User: The target is the phage head closure protein from Prevotellamassilia timonensis.

Target sequence: MRAGPMTIKLKLMQPVTTTNRYGEAHTSYKHVRTIWAEQVKMSGSRQEQVAEHFASYAALFRIRSAHPVREHWQVEQLGGYLYNVEAVEPNTRRGLLTLICSRANP

Starting antibody Fv, numbered sequentially along each chain: VH: QVQLQESGAEVMKPGASVKISCKATGYTSTSKYFEWVKQRPGHGLEWIGEIDAGKGKTYYNEKFKGKATFTADTSSNTAYMQLSSLTSEDSAVYYCARFIRGNSYWGQGTTLTVSS VL: DIELTQSPATLSVTPGDSVSLSCRASQSIIAILHWYQQKSHESPRLLIKYAKTLLSGIPSRFSGSGSGTDFTLSINSVETEDFGMYFCQQNANGGWTFGGGTKLEIK

The predicted pose of the binder on its target:
Amino acid sequence: MRAGPMTIKLKLMQPVTTTNRYGEAHTSYKHVRTIWAEQVKMSGSRQEQVAEHFASYAALFRIRSAHPVREHWQVEQLGGYLYNVEAVEPNTRRGLLTLICSRANP
Amino acid sequence: QVQLQESGAEVMKPGASVKISCKATGYTSTSKYFEWVKQRPGHGLEWIGEIDAGKGKTYYNEKFKGKATFTADTSSNTAYMQLSSLTSEDSAVYYCARFIRGNSYWGQGTTLTVSS
Amino acid sequence: DIELTQSPATLSVTPGDSVSLSCRASQSIIAILHWYQQKSHESPRLLIKYAKTLLSGIPSRFSGSGSGTDFTLSINSVETEDFGMYFCQQNANGGWTFGGGTKLEIK
């Protein structure tokens, strides 16, 4: 069941770092859970700005704060793209977080 | 990794037009957007606008509508900015830039001098 | 239209001093604020993305903080190589805005 305006699903992907035999760090991602989210727009955005451009490289997702996502995680939107989590901004009034995400290299 | 190479410096007379190029190398296919930025000596940075080089869609800062025209050649991964009806106020360094996966990449700058 | 206001316009300091540079947005941009350094005759160099994330290769004496409308770039123990211009920039809806810059100069 969707939670009100949260109409999209995100797979939360936790980074797991391993070291190869040369001492080089390698990062892979583990699926932790799939959650409901709302995709949101910047408040006060100009109507003339190209929303298509922002969506071509970025997304804002609102989620419940109980979920274990942080900067450097990835999220995969079901029916959409894979994203890197660039920043996690708490909403102190509502138990919500805003994820500021950039599209990962396909 | 991503590198942006701009065309060389230009000296132009008032009333002329100039075309500055920006070739992207070292990365193959995520963002197709090129940004253009003006910097006059002793001034800050001004965003001129952007082009989606894949679709040819453009967006201009209102200040530069009629002054700047963007085009692109997808086969060579090159963006172009034409500046028309040049005046001394157009004398500046012009940068191309790209914002890709949370990082920005900048050309070396093209110095334009407009003098009689 | 989002405006970014940087202050102060100039900071004159001695190497070893710690400084803070301010950037204020006319409306909330959450954390979609980036900091650049520009030295004479060079292109801008990205230091910090999304208000606080230090780019690879940038010395740890640089840090960023803030969210919403008020943002700070801090340099702990300024080195001689740090003198130059500093700009904040936002790209929260595709369009870019730059602050007017802060010149960090030797006293």

Model: Every structure and outcome here is predicted from a modelled interface rather than measured.

User: What does heavy-chain S29→F do?

Model: The predicted effect is positive, and this variant becomes the running best. Neither serine nor phenylalanine at this CDR-H1 position keeps a consistent contact with the target, so the contacts don't explain the gain. The larger side chain may help settle the loop.

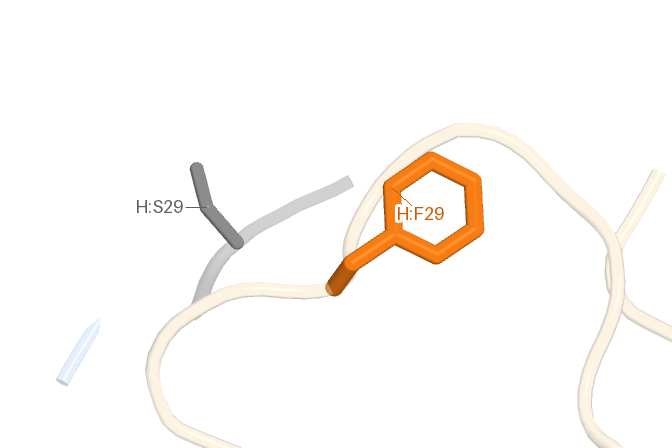
Heavy-chain S29→F, with the old binder laid onto the new pose, the old side chain gray and the new one orange; target residues, otherwise blue, are too distant to be drawn. Only one of the repeated predictions is pictured each time, with dashes for its possible hydrogen bonds; some don't hold up in repeat predictions, and the text doesn't count them.

User: What about light-chain I32→L together with T53→S?

Model: The pair ranks far lower and is dropped. In CDR-L1, I32 rests against target I100, while leucine also reaches target M42 and F54. In CDR-L2, T53 only grazes target E86, while serine hydrogen-bonds to its backbone. These added contacts don't account for the loss, and neither substitution can be blamed alone.

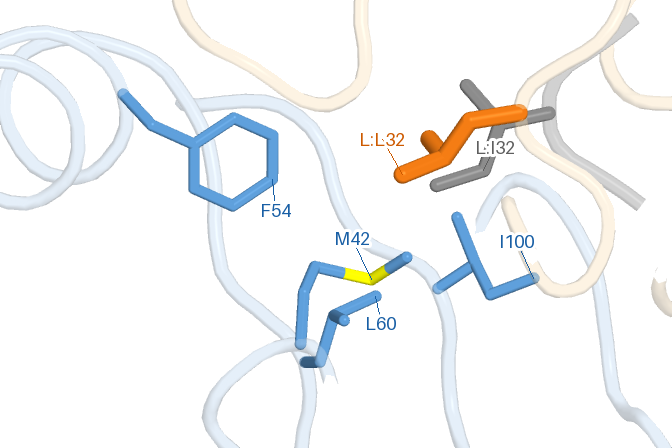
Light-chain I32→L with target M42, F54, L60 and I100.

User: How does light-chain Y50→E fare?

Model: Its predicted effect is strongly negative, so the running best stands. This CDR-L2 tyrosine lies against target E86 and I100, and with glutamate the antibody has no reliable modelled placement. Removing the ring probably uncovers hydrophobic I100, and the new negative charge may be repelled by E86.

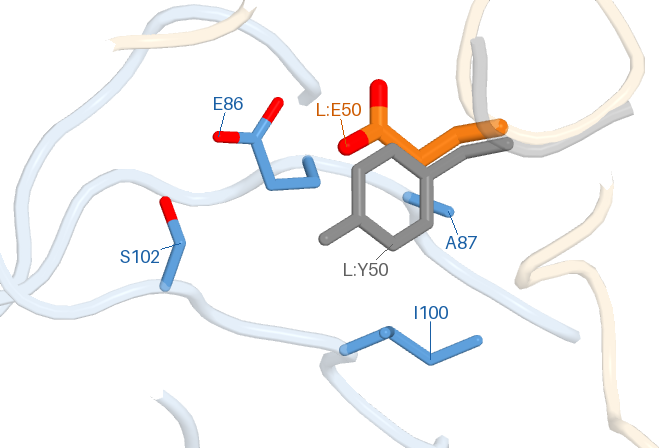
Light-chain Y50→E laid onto the earlier design's pose, with target E86, A87, I100 and S102.

User: And light-chain Y50→I?

Model: It also ranks far below the running best, and tyrosine stays. Where the ring meets target E86 and I100, isoleucine yields no trustworthy arrangement of the complex. Hydrophobicity alone seems insufficient here, perhaps because a short, branched side chain cannot cover the same surface as a flat ring.

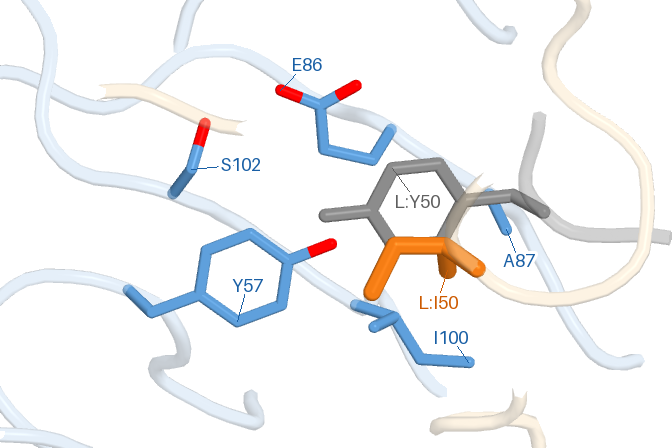
Light-chain Y50→I with target Y57, E86, A87, I100 and S102.

User: What happens with heavy-chain E50→S plus light-chain Y50→R?

Model: The predicted effect is strongly negative, and neither is kept. In the running best, heavy-chain E50 in CDR-H2 touches and hydrogen-bonds to target H53, while light-chain Y50 covers target E86 and I100. The variant cannot be placed with confidence. Arginine could in principle pair with E86, but nothing here suggests that this makes up for the ring, although the two substitutions cannot be judged separately.

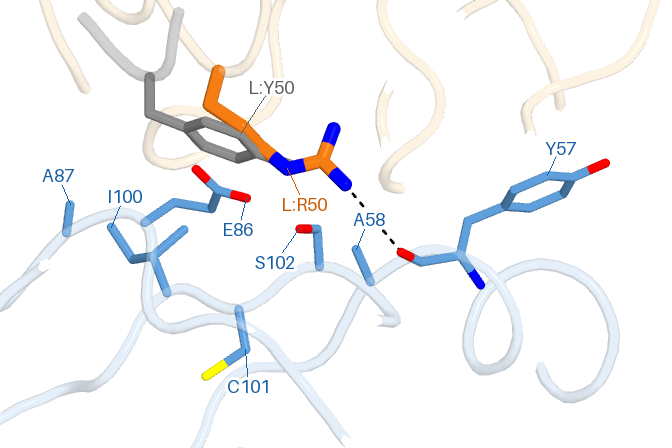
Light-chain Y50→R with nearby target residues, including Y57, E86, I100 and S102.

User: What does heavy-chain E50→F do?

Model: This variant ranks higher and becomes the running best. Phenylalanine gives up glutamate's hydrogen bond to target H53 but stays against that residue and also reaches target V50. Heavy-chain E35 now hydrogen-bonds to H53 instead. Heavy-chain K57 gains a hydrogen bond to the backbone of target Q49, and heavy-chain Y59 gains one to target R46. The ring plausibly suits the nonpolar surface of this target helix, while a neighbour meets the histidine's polar needs.

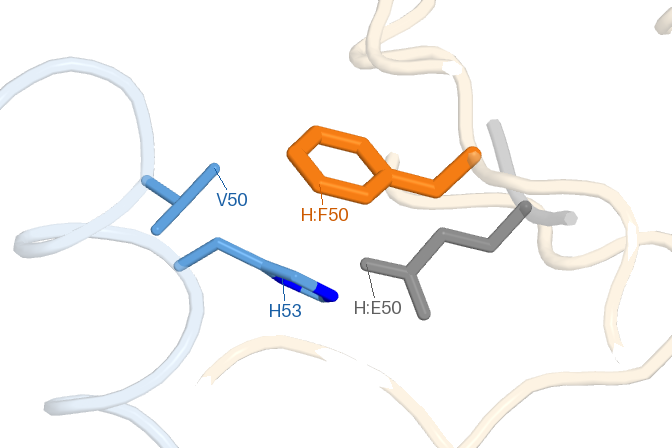
Heavy-chain E50→F with target V50 and H53.

User: How about heavy-chain S31→T with Y59→W?

Model: The ranking is essentially unchanged, so neither is carried forward. Serine and threonine in CDR-H1 both touch target P106. In CDR-H2, Y59 hydrogen-bonds to target R46 and lies along R46, Q49 and V50, whereas tryptophan keeps only V50. Light-chain D1 also loses its salt bridge to R46. Gains elsewhere may compensate: light-chain K52 pairs with target E71, and light-chain N93 meets target M42.

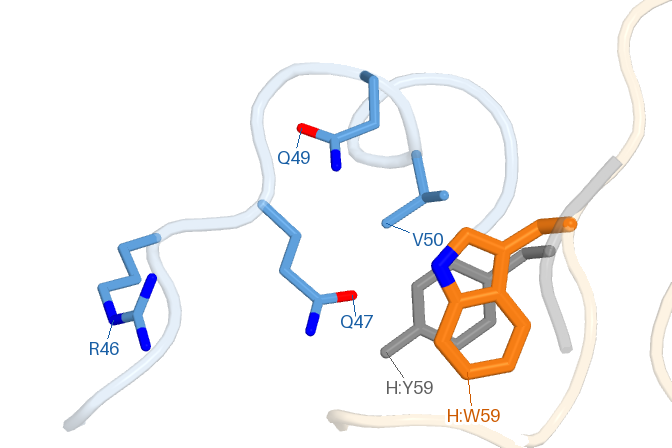
Heavy-chain Y59→W with target R46, Q47, Q49 and V50.

User: What comes of heavy-chain R101→N with light-chain Y50→F?

Model: The predicted effect is positive, and both join the running best. In CDR-H3, R101 hydrogen-bonds to the backbone of target A104 and touches P106, while the shorter asparagine bonds to target N84. Light-chain F50 lacks tyrosine's hydrogen bond to the backbone of target Y57, but it keeps target E86 and I100 and adds S102. This suggests that the ring matters more than its hydroxyl, though neither substitution earns the credit alone.

Other heavy-chain contacts shift too. Y33 gains target S56, F50 gains target Q49, and Y59 no longer rests on target R46. K57 takes over from K55 in the salt bridge to target E52, releasing the Q49 backbone.

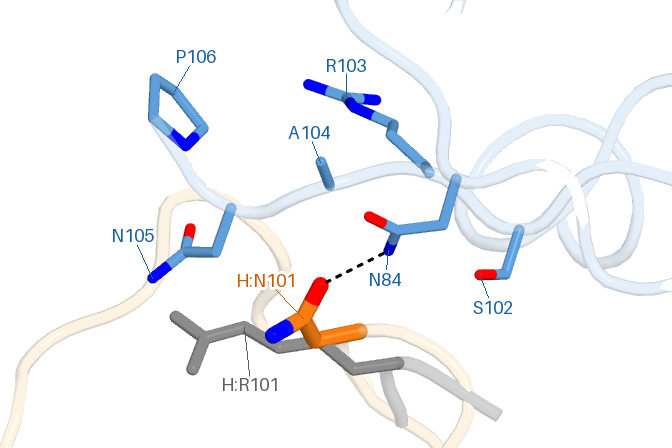
Heavy-chain R101→N with target N84 and S102 through P106.

User: And heavy-chain Y27→T combined with Y33→H?

Model: This variant ranks about level with the running best, which keeps both CDR-H1 tyrosines. Y27 hydrogen-bonds to the backbone of target P106, while threonine has no lasting contact. Y33 touches target H53 and S56, and histidine retains only H53. Heavy-chain F50 also loses target Q49 and V50, and light-chain G94 loses its backbone bond to H53, while heavy-chain K55 regains its salt bridge to target E52. The contacts don't make clear why these losses are tolerated.

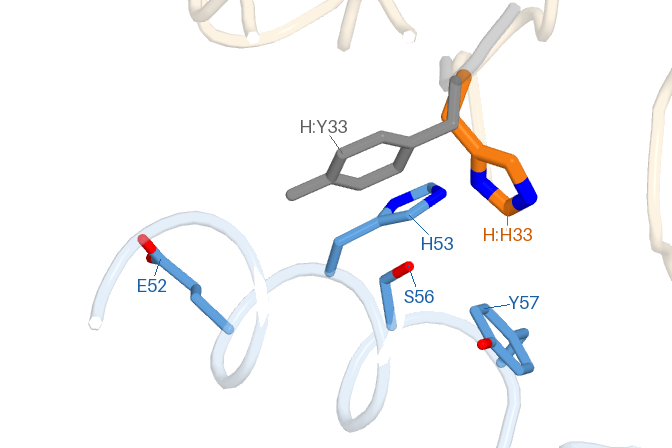
Heavy-chain Y33→H with target E52, H53, S56 and Y57.

User: What if heavy-chain F50→E and light-chain F50→Y restore those two starting residues?

Model: The variant ranks far lower, so both phenylalanines stay. Heavy-chain F50 spans target Q49, V50 and H53, but glutamate hardly reaches H53. The hydrogen bonds from heavy-chain E35 to H53 and from the light-chain G94 backbone to target Y57 also disappear. Light-chain Y50 keeps target E86 and I100, trades S102 for A87 and bonds to the S56 backbone, while light-chain A31 and A92 gain target E89 and M42, respectively. Poorer packing around H53 is a likely cause, but this pair does not isolate it.

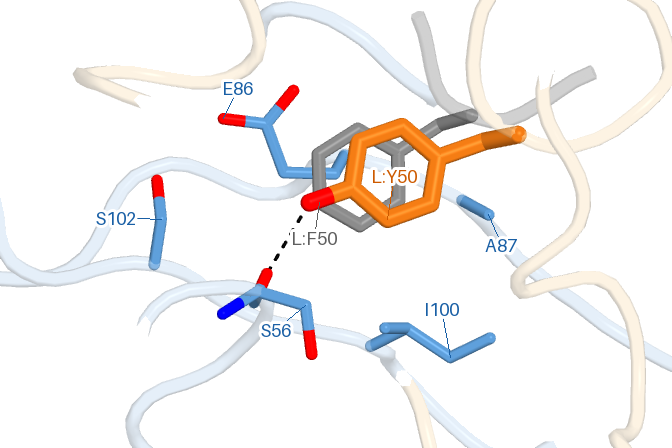
Light-chain F50→Y with target S56, E86, A87, I100 and S102.

User: How does light-chain G95→F compare?

Model: The predicted effect is neutral, and glycine stays. This CDR-L3 position goes from skimming target V50 to resting a ring against it. Heavy-chain F50 and Y59 already contact that valine, so further coverage may add little.

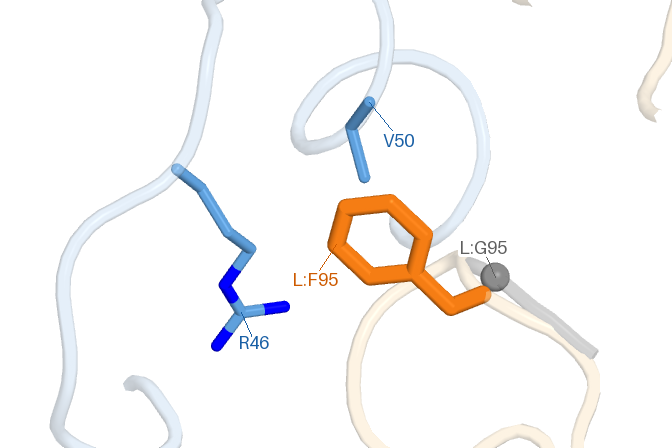
Light-chain G95→F with target R46 and V50.

User: What about light-chain W96→F?

Model: It ranks far lower and is discarded. Tryptophan in CDR-L3 makes only marginal contact with target H53, whereas phenylalanine sits against both H53 and Y57. However, the light-chain G94 backbone loses its hydrogen bond to Y57. Tryptophan may support the loop's shape or the pairing of the antibody chains, roles that its target contacts would not reveal.

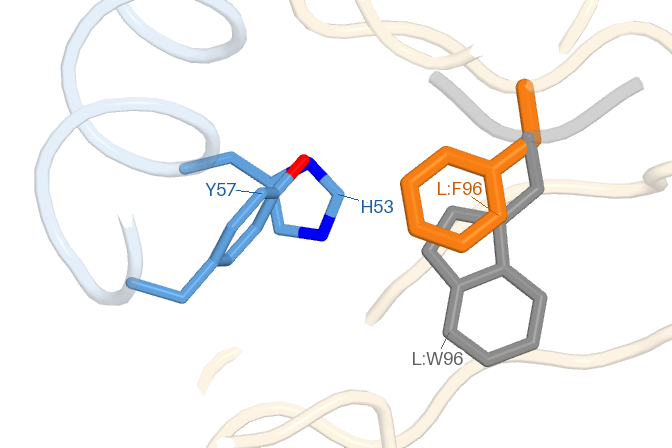
Light-chain W96→F with target H53 and Y57.

User: What does light-chain A92→L do?

Model: The predicted effect is negative, leaving the running best as it is. Alanine in CDR-L3 lightly brushes target M42 and F54. Leucine adds target L60, but all of these contacts remain glancing. They don't explain the decline, though the extra bulk may be awkward for the loop.

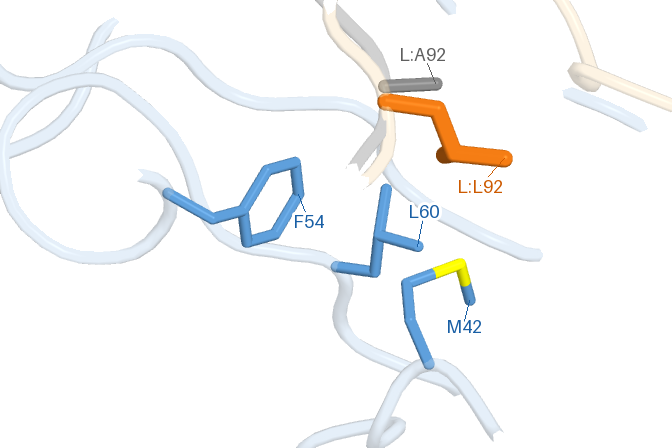
Light-chain A92→L with target M42, F54 and L60.

User: And heavy-chain F29→Y?

Model: There is no appreciable change in rank, so phenylalanine remains. In the running best, F29 now lies against target N105, and tyrosine shifts to neighbouring P106. Either ring seems acceptable beside the target's C-terminal end, with no evident benefit from the hydroxyl.

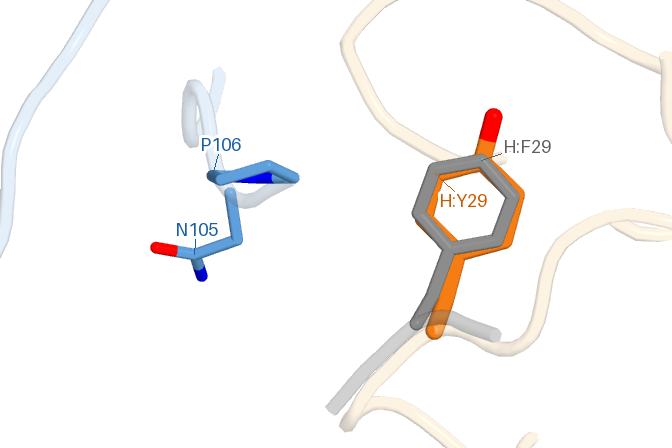
Heavy-chain F29→Y with target N105 and P106.

User: How does light-chain A92→W fare?

Model: It ranks lower, and alanine is retained. Tryptophan makes fuller contact than alanine with target M42 and F54, and adds L60. Heavy-chain E35 and K55 gain contacts with target H53 and E52, respectively, as does light-chain K49 with target E86. Yet heavy-chain F50 loses target V50, and light-chain G94 loses its backbone bonds to target H53 and Y57. Together with the leucine result, this suggests that bulk here disturbs how CDR-L3 sits.

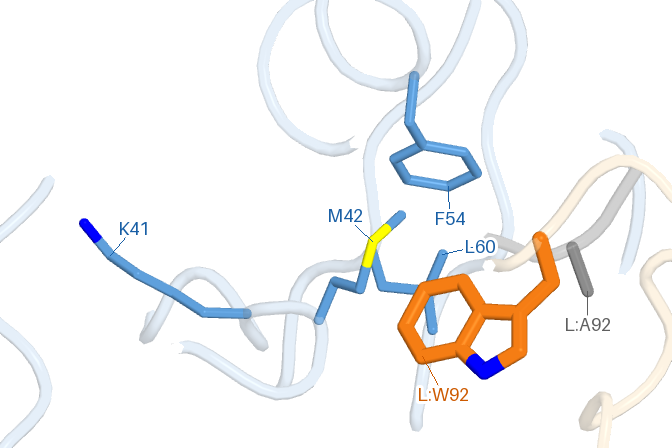
Light-chain A92→W with target K41, M42, F54 and L60.

User: What happens with light-chain N91→P?

Model: Its predicted effect is negative, so it is not kept. N91 in CDR-L3 rests against target Y57 and hydrogen-bonds to it through the backbone, whereas proline only grazes target F54 and Y57. Light-chain G94 loses its bonds to target H53 and Y57, and heavy-chain K57 loses its salt bridge to target E52. New contacts from light-chain I29 and I32 to target M42, and from heavy-chain E35 to H53, apparently fail to compensate. Proline's restricted backbone probably reshapes the loop.

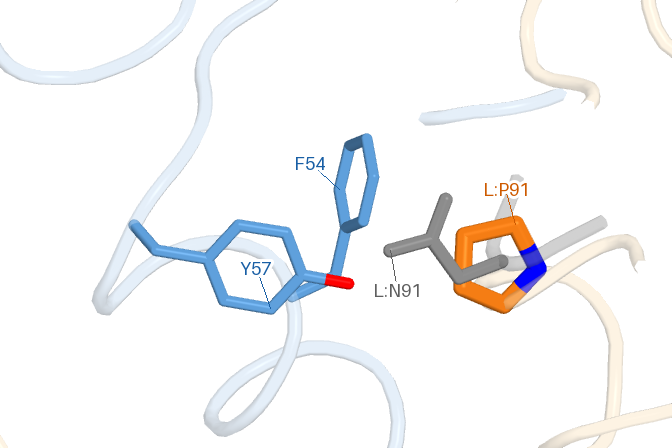
Light-chain N91→P with target F54 and Y57.

User: Which design is best overall?

Model: It carries heavy-chain S29→F, E50→F and R101→N with light-chain Y50→F. It ranks far higher than the start, and its interface is predicted with confidence.

Its sequence is: VH: QVQLQESGAEVMKPGASVKISCKATGYTFTSKYFEWVKQRPGHGLEWIGFIDAGKGKTYYNEKFKGKATFTADTSSNTAYMQLSSLTSEDSAVYYCARFINGNSYWGQGTTLTVSS VL: DIELTQSPATLSVTPGDSVSLSCRASQSIIAILHWYQQKSHESPRLLIKFAKTLLSGIPSRFSGSGSGTDFTLSINSVETEDFGMYFCQQNANGGWTFGGGTKLEIK

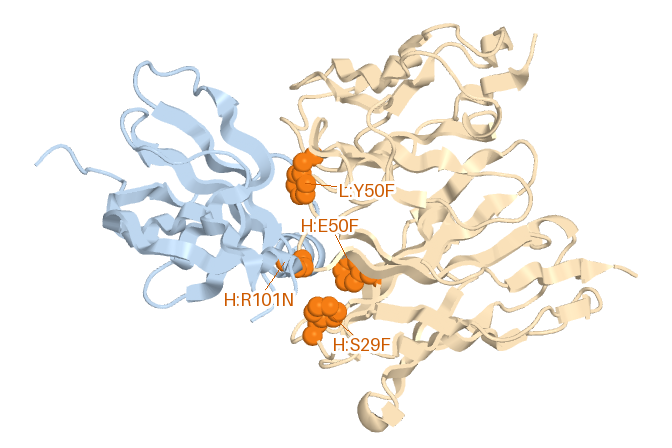
The whole final complex, with the target pale blue, the binder pale orange and side chains that differ from the start as orange spheres.

User: What does this target want from a binder?

Model: The predictions favor aromatic rings on two patches. Heavy-chain F50 covers target Q49, V50 and H53, with heavy-chain E35 supplying the histidine's hydrogen bond. Light-chain position 50 covers target E86 and I100, where phenylalanine or tyrosine fits, and hydrophobic light-chain I30 and I32 extend the coverage to target L60 and F54.

Around these patches, the best model pairs lysines with acids: heavy-chain K57 with target E52, and light-chain K49 and K52 with target E86 and E71. A ring is favored at heavy-chain position 29. Heavy-chain N101 bonds to target N84, though its separate benefit is untested.

In light-chain CDR-L3, the predictions favor keeping N91, a small A92 and W96, with the backbone bonded to target H53 and Y57. They disfavor proline at 91, bulk at 92 and phenylalanine at 96, as well as the nonaromatic residues tried at light-chain position 50. Extra contact that comes at the cost of CDR-L3's backbone bonds brings no predicted gain.